Biochemist: Which surface of the target does this nanobody cover?

Structural biologist: A mostly helical face of FliS, a flagellar secretion chaperone, here from an unclassified Spirochaetota bacterium. Every structure and binding effect we discuss is computed, with no laboratory measurement behind it.

Biochemist: We number each chain sequentially, without an antibody scheme.

The target is: MDKENILHYRETQIKTASKGKLIVILYDGLLRFLDIALENIPKKKYDVVNNNIIKAQDIITELIMSLNMDAGDISQKLFSIYTFFNKMLIEGNMKKDPKPIIFVRKMAAELRDAWNQIANKGGTPDIEDMKKDGGIDVAG

The starting binder is: QVQLVESGGGLVQPGGRLRLSCAASGFTFNKLFIQWYRQSPGTERELVAAIVVKFGLTDYGDSVKGRFTISRDNAKTTVYLEMNSLKPEDTATYYCSANLLDERYWGRGTQVTVSS

Folding the sequences together gives this model.
């Protein structure tokens, strides 16, 4: 493998690692906005709750738009999970009920950790492994 | 034409500070994922800091956390790296990088040297 091919291979690895890092940063933002919303439900600061749930939903939209549709099955499973997150956040925000929001936070944290483990190697997490370890179950 | 232009590098004493700038032109700035990397001779490039411009979300490498701050100025389409409490091990060429969708762009780099 000559020098040109080695440099091209390293550039591909850097691009893949960069996307994984972006996804982890987005998850960290999501978790922060959910935490702010959860802290402010008992304080009855519902404008703060609403604003931060909207920010969380904006991040979920960005995660959906970042899906590689060429990845096939894994992209469809992630799309279903993200759609479920949005449904739960809408319900929690409408009712000012922390339980759906706490559930999304738990699942997002598990996904965040899975993405972080893979970000330094490049690639997409194996959803089947996360299901075995994290117990992710999307009810229809 | 898309372009990333770094500036602000130089020679500084240990404990000193520098501010690097990365001016991004020809991009839709709020869609960028901007990163600072550094590289010393004989080493691989190390991620130093990153910012998701749309949301202002940031992250840092462990070796610079608490000492470096990445920020943005949307009006100037510029990202900054404030480097405080500089150490000799921070000596490197610093590169600005931008991701737009699946495309990656690099600046030419700016030298930072921390020496007495």
């Amino acid at each position: 493998m000559d020098k040109e091919n080695i440099l091209h291979y390293r550039e591909t690895q850097i691009k893949t690692a960069s996307k994984g890092k972006l996804i982890v940063i987005l998850y960290d933002g999501l978790l922060r906005f959910l935490d702010i919303a959860l802290e402010n439900i008992p304080k009855k600061k519902y404008d703060v709750v609403n604003n931060n749930i909207i920010k969380a939903q904006d991040i979920i939209t960005e995660l959906i738009m970042s899906l590689n549709m060429d990845a096939g099955d894994i992209s469809q499973k992630l799309f279903s999970i993200y759609t479920f997150f949005n449904k739960m956040l809408i319900e929690g925000n409408m009712k000012k009920d922390p339980k759906p929001i706490i559930f999304v936070r738990k699942m997002a944290a598990e996904l965040r950790d899975a993405w972080n483990q893979i970000a330094n190697k490049g690639g997409t997490p194996d959803i089947e492994d996360m299901k075995k370890d994290g117990g992710i179950d999307v009810a229809g | 034409q898309v372009q990333l232009v770094e500036s602000g590098g130089g020679l500084v004493q240990p404990g000193g500070r520098l501010r690097l700038s990365c001016a991004a032109s020809g991009f839709t700035f709020n869609k960028l994922f901007i990163q600072w990397y550094r590289q010393s001779p004989g080493t691989e490039r190390e991620l130093v800091a990153a910012i998701v411009v749309k949301f202002g979300l940031t992250d840092y490498g462990d070796s610079v956390k608490g000492r470096f701050t990445i920020s943005r100025d949307n009006a100037k389409t510029t990202v900054y790296l404030e480097m405080n409490s500089l150490k000799p091990e921070d000596t490197a060429t610093y590169y600005c990088s931008a991701n737009l969708l699946d495309e990656r762009y690099w600046g030419r780099g700016t030298q930072v040297t921390v020496s007495s």

Substitutions always refer to the binder. First is L100Y in CDR3, where leucine has no steady target contact. Would it hurt binding?

Structural biologist: No, it is predicted to help, and this becomes the current lead. Tyrosine makes no steady contact either, so the contacts leave the gain unexplained.

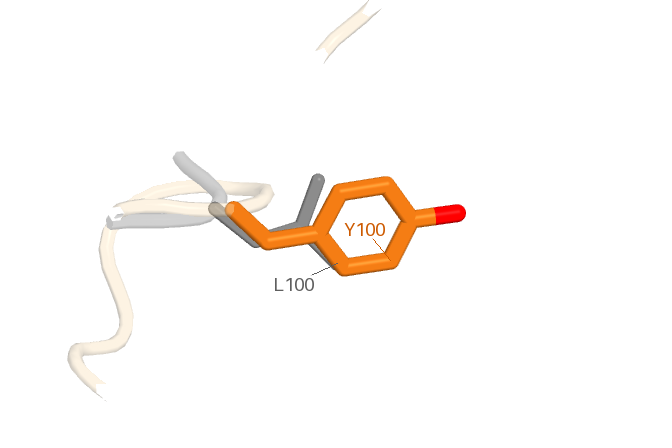
L100Y, with no target residue near enough to draw; close-ups show old side chains gray, new ones orange and target residues blue. These views use one predicted model apiece and draw its polar contacts as dashes; the text follows the consensus of the predictions, so the two can differ.

Biochemist: CDR3's N99 hydrogen-bonds to target S18. Is the N99L candidate a better binder than the current lead?

Structural biologist: Yes, the model favors it, and we keep it. Leucine rests against target K19, while binder F33 gains contact with target S18. Lysine's long carbon stem probably makes a good nonpolar partner.

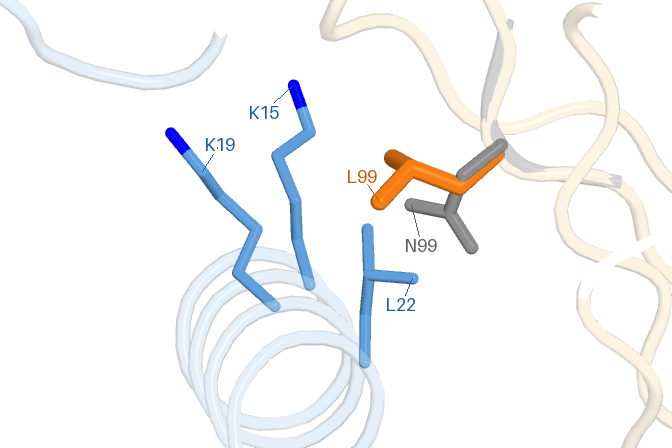
N99L near target K15, K19 and L22, with the old binder overlaid on the new pose.

Biochemist: D102, also in CDR3, has a backbone hydrogen bond with target K15 and a salt bridge to K19. Could D102P cost some grip?

Structural biologist: Yes, the predicted grip loosens sharply. The hydrogen bond survives but the salt bridge goes, suggesting that the charge matters. Proline may also strain the loop.

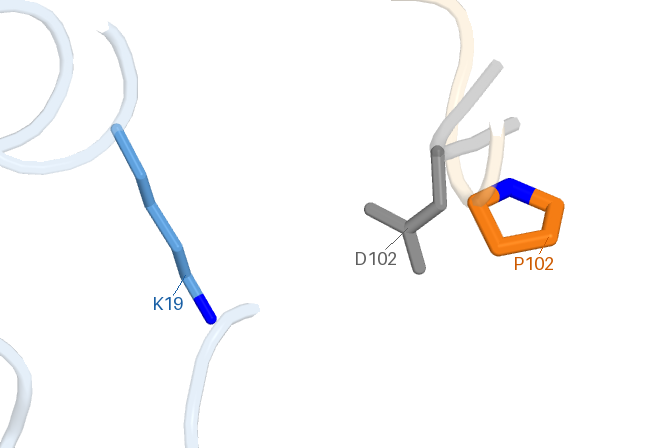
D102P beside target K19.

Biochemist: L99 lies against target K19. Should L99I count as gaining binding?

Structural biologist: No, it is expected to lose binding. Isoleucine touches target S18 instead. Branching nearer the backbone may keep it from reaching the lysine.

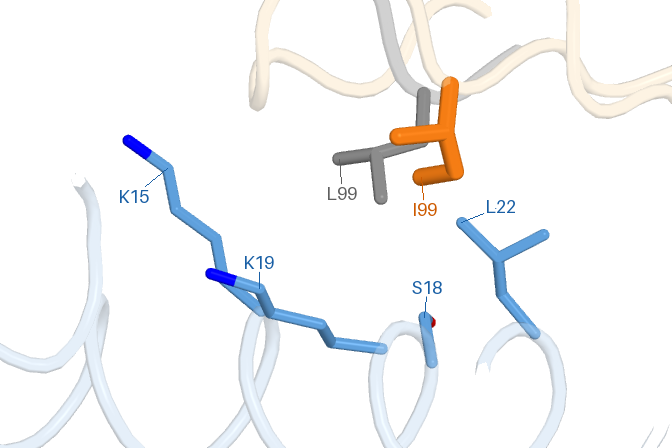
L99I among target K15, S18, K19 and L22.

Biochemist: In CDR2, L57 contacts target I25, L26 and G29. Would L57P hurt?

Structural biologist: Yes, it is predicted to hurt badly. The model cannot place this candidate reliably. Proline probably covers less of that hydrophobic patch and may distort the backbone.

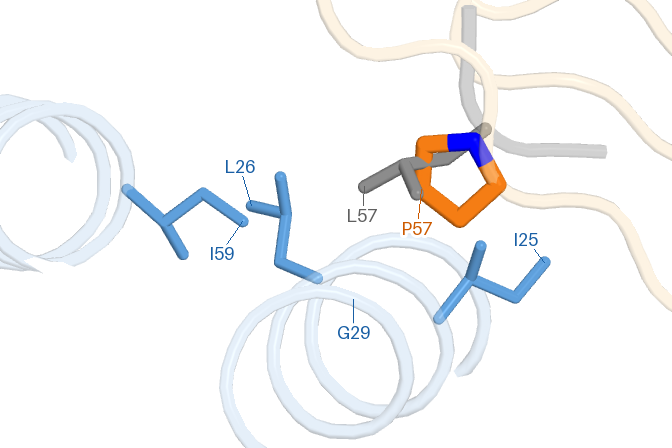
L57P by target I25, L26, G29 and I59.

Biochemist: CDR1's F33 sits against target S18, K21, L22 and I25. Does F33W make a better binder?

Structural biologist: No, a poorer one in the prediction. The pose shifts, with tryptophan touching target K19, L22, I23, L26 and S66 and hydrogen-bonding to E62. Binder D59 loses its salt bridge to target K21. The larger ring seems to find new partners by displacing a better arrangement.

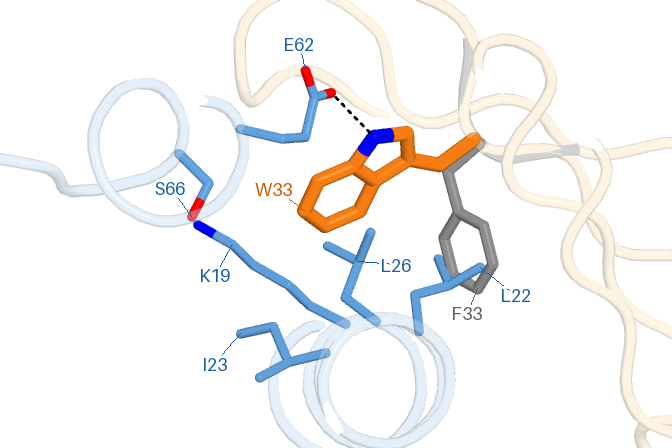
F33W near target K19, L22, I23, L26, E62 and S66, with the old binder overlaid on the new pose.

Biochemist: CDR2's T58 just grazes target I25, and D102 engages target K15 and K19. Could T58G with D102I weaken the hold?

Structural biologist: Yes, the modelled hold is much weaker, and no trustworthy pose emerges. Removing the charge could be responsible, as could a floppier CDR2, but this pair cannot separate them.

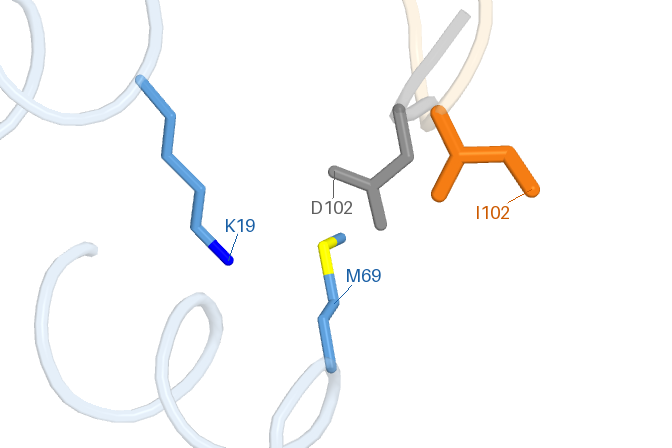
D102I near target K19 and M69.

Biochemist: In CDR3, E103 forms a salt bridge with target K15, and R104 contacts target I14. Is E103W with R104L a gain-of-binding variant?

Structural biologist: Yes, it gains predicted binding and becomes the current lead. Tryptophan has no lasting contact, while leucine lies against target I14 and K15. Nonpolar packing there may outweigh the lost bridge, though neither substitution can be credited alone.

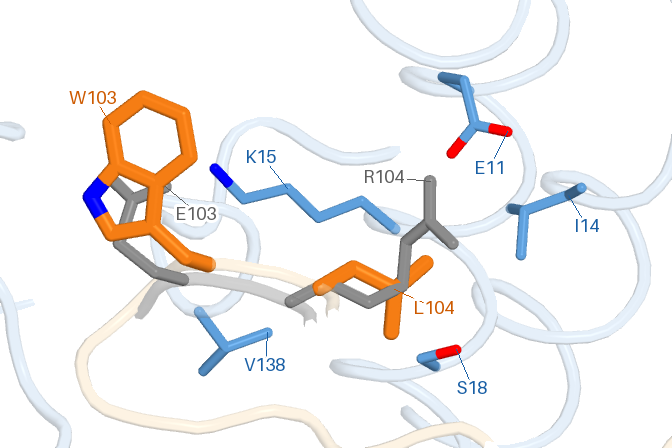
E103W and R104L near target E11, I14, K15, S18 and V138.

Biochemist: F33 covers target S18, K21, L22 and I25, and L99 meets target K19. Would F33N with L99V harm binding?

Structural biologist: Yes, severely, by the prediction, which leaves the binder's position uncertain. Both side chains shrink and one turns polar, plausibly stripping away hydrophobic packing.

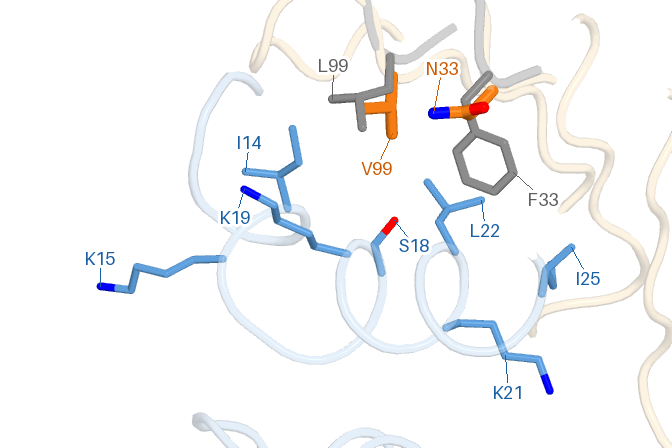
F33N and L99V facing target S18, K19, K21, L22 and I25.

Biochemist: CDR2's F55 nestles against target L26, D58, I59 and E62. Does F55S improve on the current lead?

Structural biologist: No, it is predicted to be far poorer. The binder adopts a different pose, and serine makes no steady contact. The ring probably anchors this end of the interface.

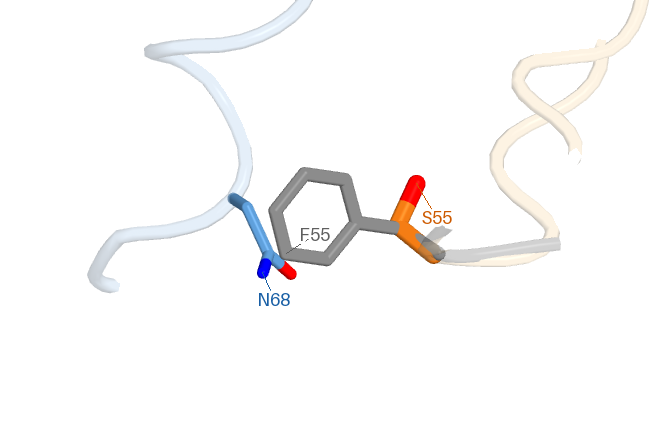
F55S near target N68, with the old binder overlaid on the new pose.

Biochemist: Take F55 again, with those same partners, and L104, which touches target I14 and K15. Could F55L with L104P cost grip?

Structural biologist: Yes, the computed grip loosens, and the pose shifts. Leucine keeps target I59 and E62 but misses L26 and D58, while proline retains both partners. Binder F33 and Y37 also lose contact with target S18. Leucine may be too small, though proline could share the blame.

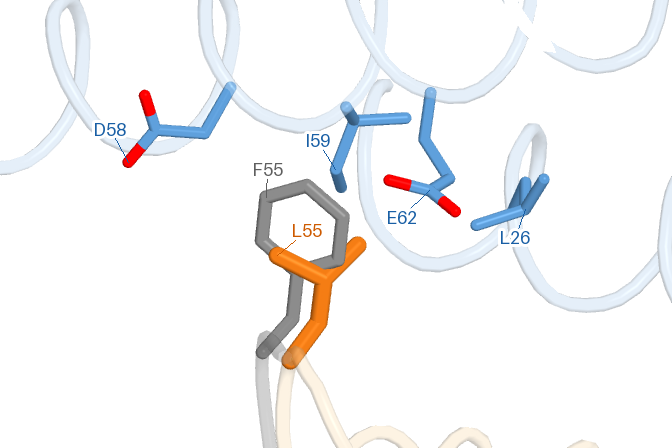
F55L beside target L26, D58, I59 and E62.

Biochemist: L99 touches target K19, and D102 now forms salt bridges with both target K15 and K19. Does L99M with D102S gain binding?

Structural biologist: No, it is expected to lose a great deal. In a shifted pose, methionine contacts target S18 and K19, but serine only brushes E11. Losing both bridges is a plausible cause, although methionine's part is unresolved.

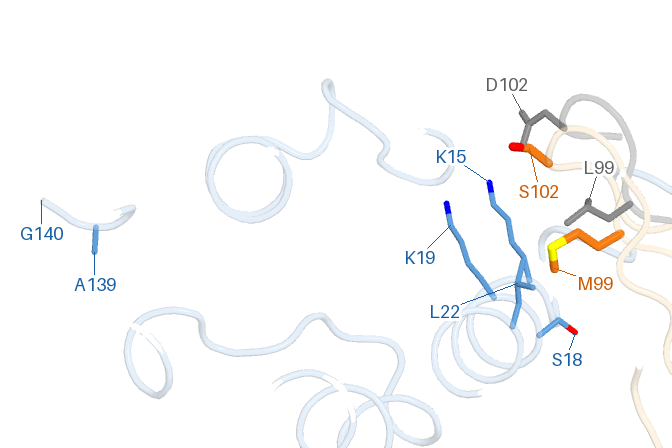
L99M and D102S near target K15, S18, K19 and L22.

Biochemist: CDR2's V52 lies on target L22 and I25, and L57 on I25, L26 and G29. Would V52D with L57S hurt?

Structural biologist: Yes, the predicted damage is large, with no dependable pose. Burying a charge and a hydroxyl against that greasy surface would likely shed their bound water without compensation.

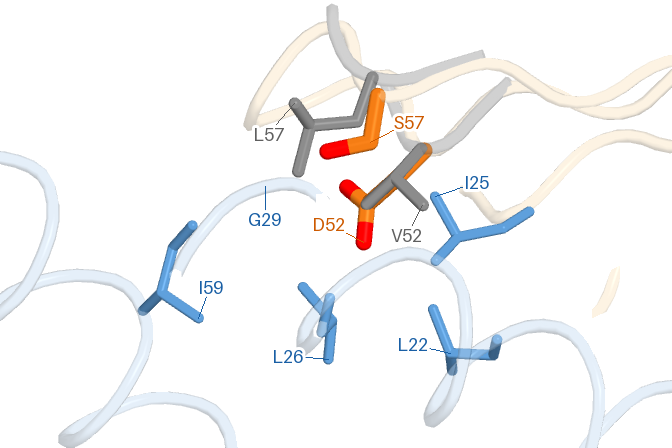
V52D and L57S by target L22, I25, L26, G29 and I59, with the variant overlaid on the earlier pose.

Biochemist: F33 contacts target S18, K21, L22 and I25, and L104 contacts I14 and K15. Is F33W with L104V the better binder?

Structural biologist: No, the model puts it far behind. Tryptophan again moves toward target E62 as the pose shifts, and valine has no stable contact. Binder Q35 and Y37 lose their hydrogen bonds to the side chain or vicinity of target S18, though Q35 finds its backbone. Shortening residue 104 may compound the ring's poor fit.

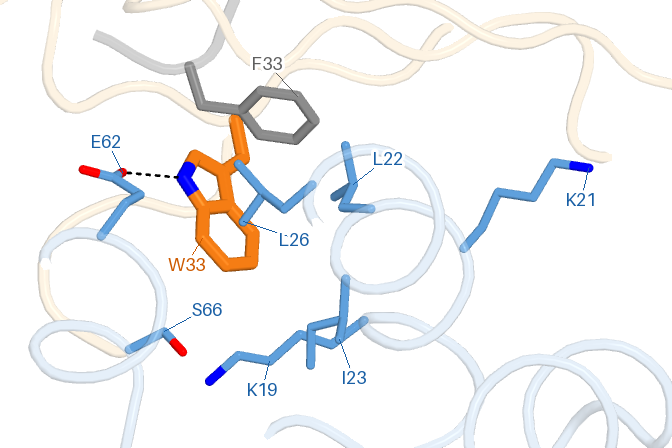
F33W among target K19, K21, L22, I23, L26, E62 and S66.

Biochemist: F55 meets target L26, D58, I59 and E62, while D102 pairs with target K15 and K19. Could F55N with D102E loosen the grip?

Structural biologist: Yes, greatly in the prediction, and no convincing pose is found. Losing the ring may be enough, as with serine, so we cannot tell whether glutamate is tolerated.

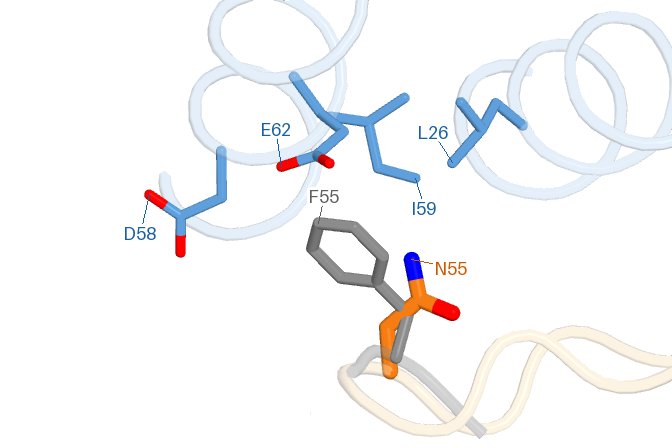
F55N by target L26, D58, I59 and E62, with the variant overlaid on the earlier pose.

Biochemist: CDR2's K54 forms a salt bridge with target E62, and L57 covers target I25, L26 and G29. Should K54I with L57W count as a gain?

Structural biologist: No, predicted binding falls steeply. Isoleucine scarcely reaches target E62. Tryptophan keeps leucine's partners and adds the target's own F33 and I59, but binder F55 loses target D58, and binder Y37 its hydrogen bond to target S18. The missing bridge, crowding, or both could explain it.

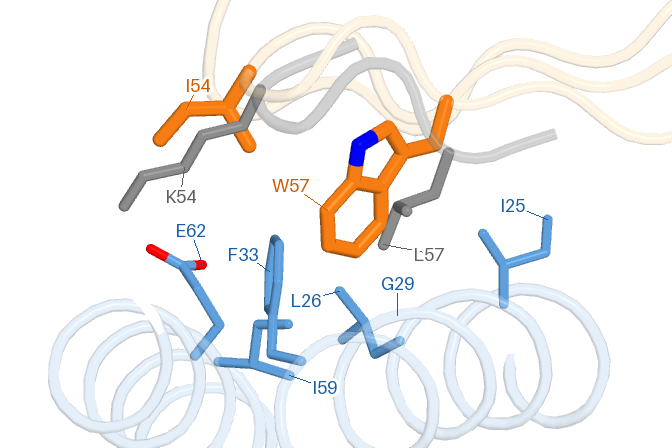
K54I and L57W near target I25, L26, G29, F33, I59 and E62.

Biochemist: Which design comes out best overall?

Structural biologist: The one carrying N99L, L100Y, E103W and R104L. It is predicted to bind far better than the start, with a confidently modelled interface.

Its sequence is: QVQLVESGGGLVQPGGRLRLSCAASGFTFNKLFIQWYRQSPGTERELVAAIVVKFGLTDYGDSVKGRFTISRDNAKTTVYLEMNSLKPEDTATYYCSALYLDWLYWGRGTQVTVSS

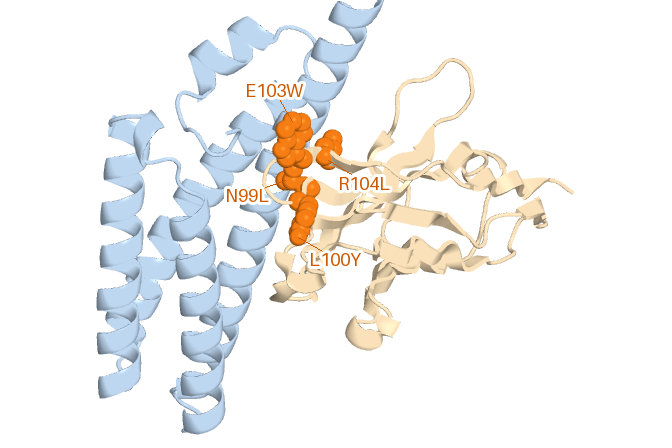
The final complex, with the target pale blue, the binder pale orange and side chains that differ from the start as orange spheres.

Biochemist: What does this target want from a binder?

Structural biologist: The predictions favor well-fitted hydrophobic side chains over target L22, I25, L26 and I59, supplied by binder F33, V52, F55 and L57. Phenylalanine suits 33 and 55, and leucine suits 99, against target K19. The favored design also has leucine at 104, on target I14 and K15.

Around that packing, it keeps complementary charges: binder D102 with target K15 and K19, binder D59 with target K21, and binder K54 with target E62. Binder Q35 and Y37 hydrogen-bond to target S18, and binder W106 to target E11.

The predictions argue against proline at 57 or 102, tryptophan at 33, isoleucine at 99, and small polar residues on the hydrophobic patch. Every candidate replacing D102 also fares much worse in the model, though most carry another substitution too.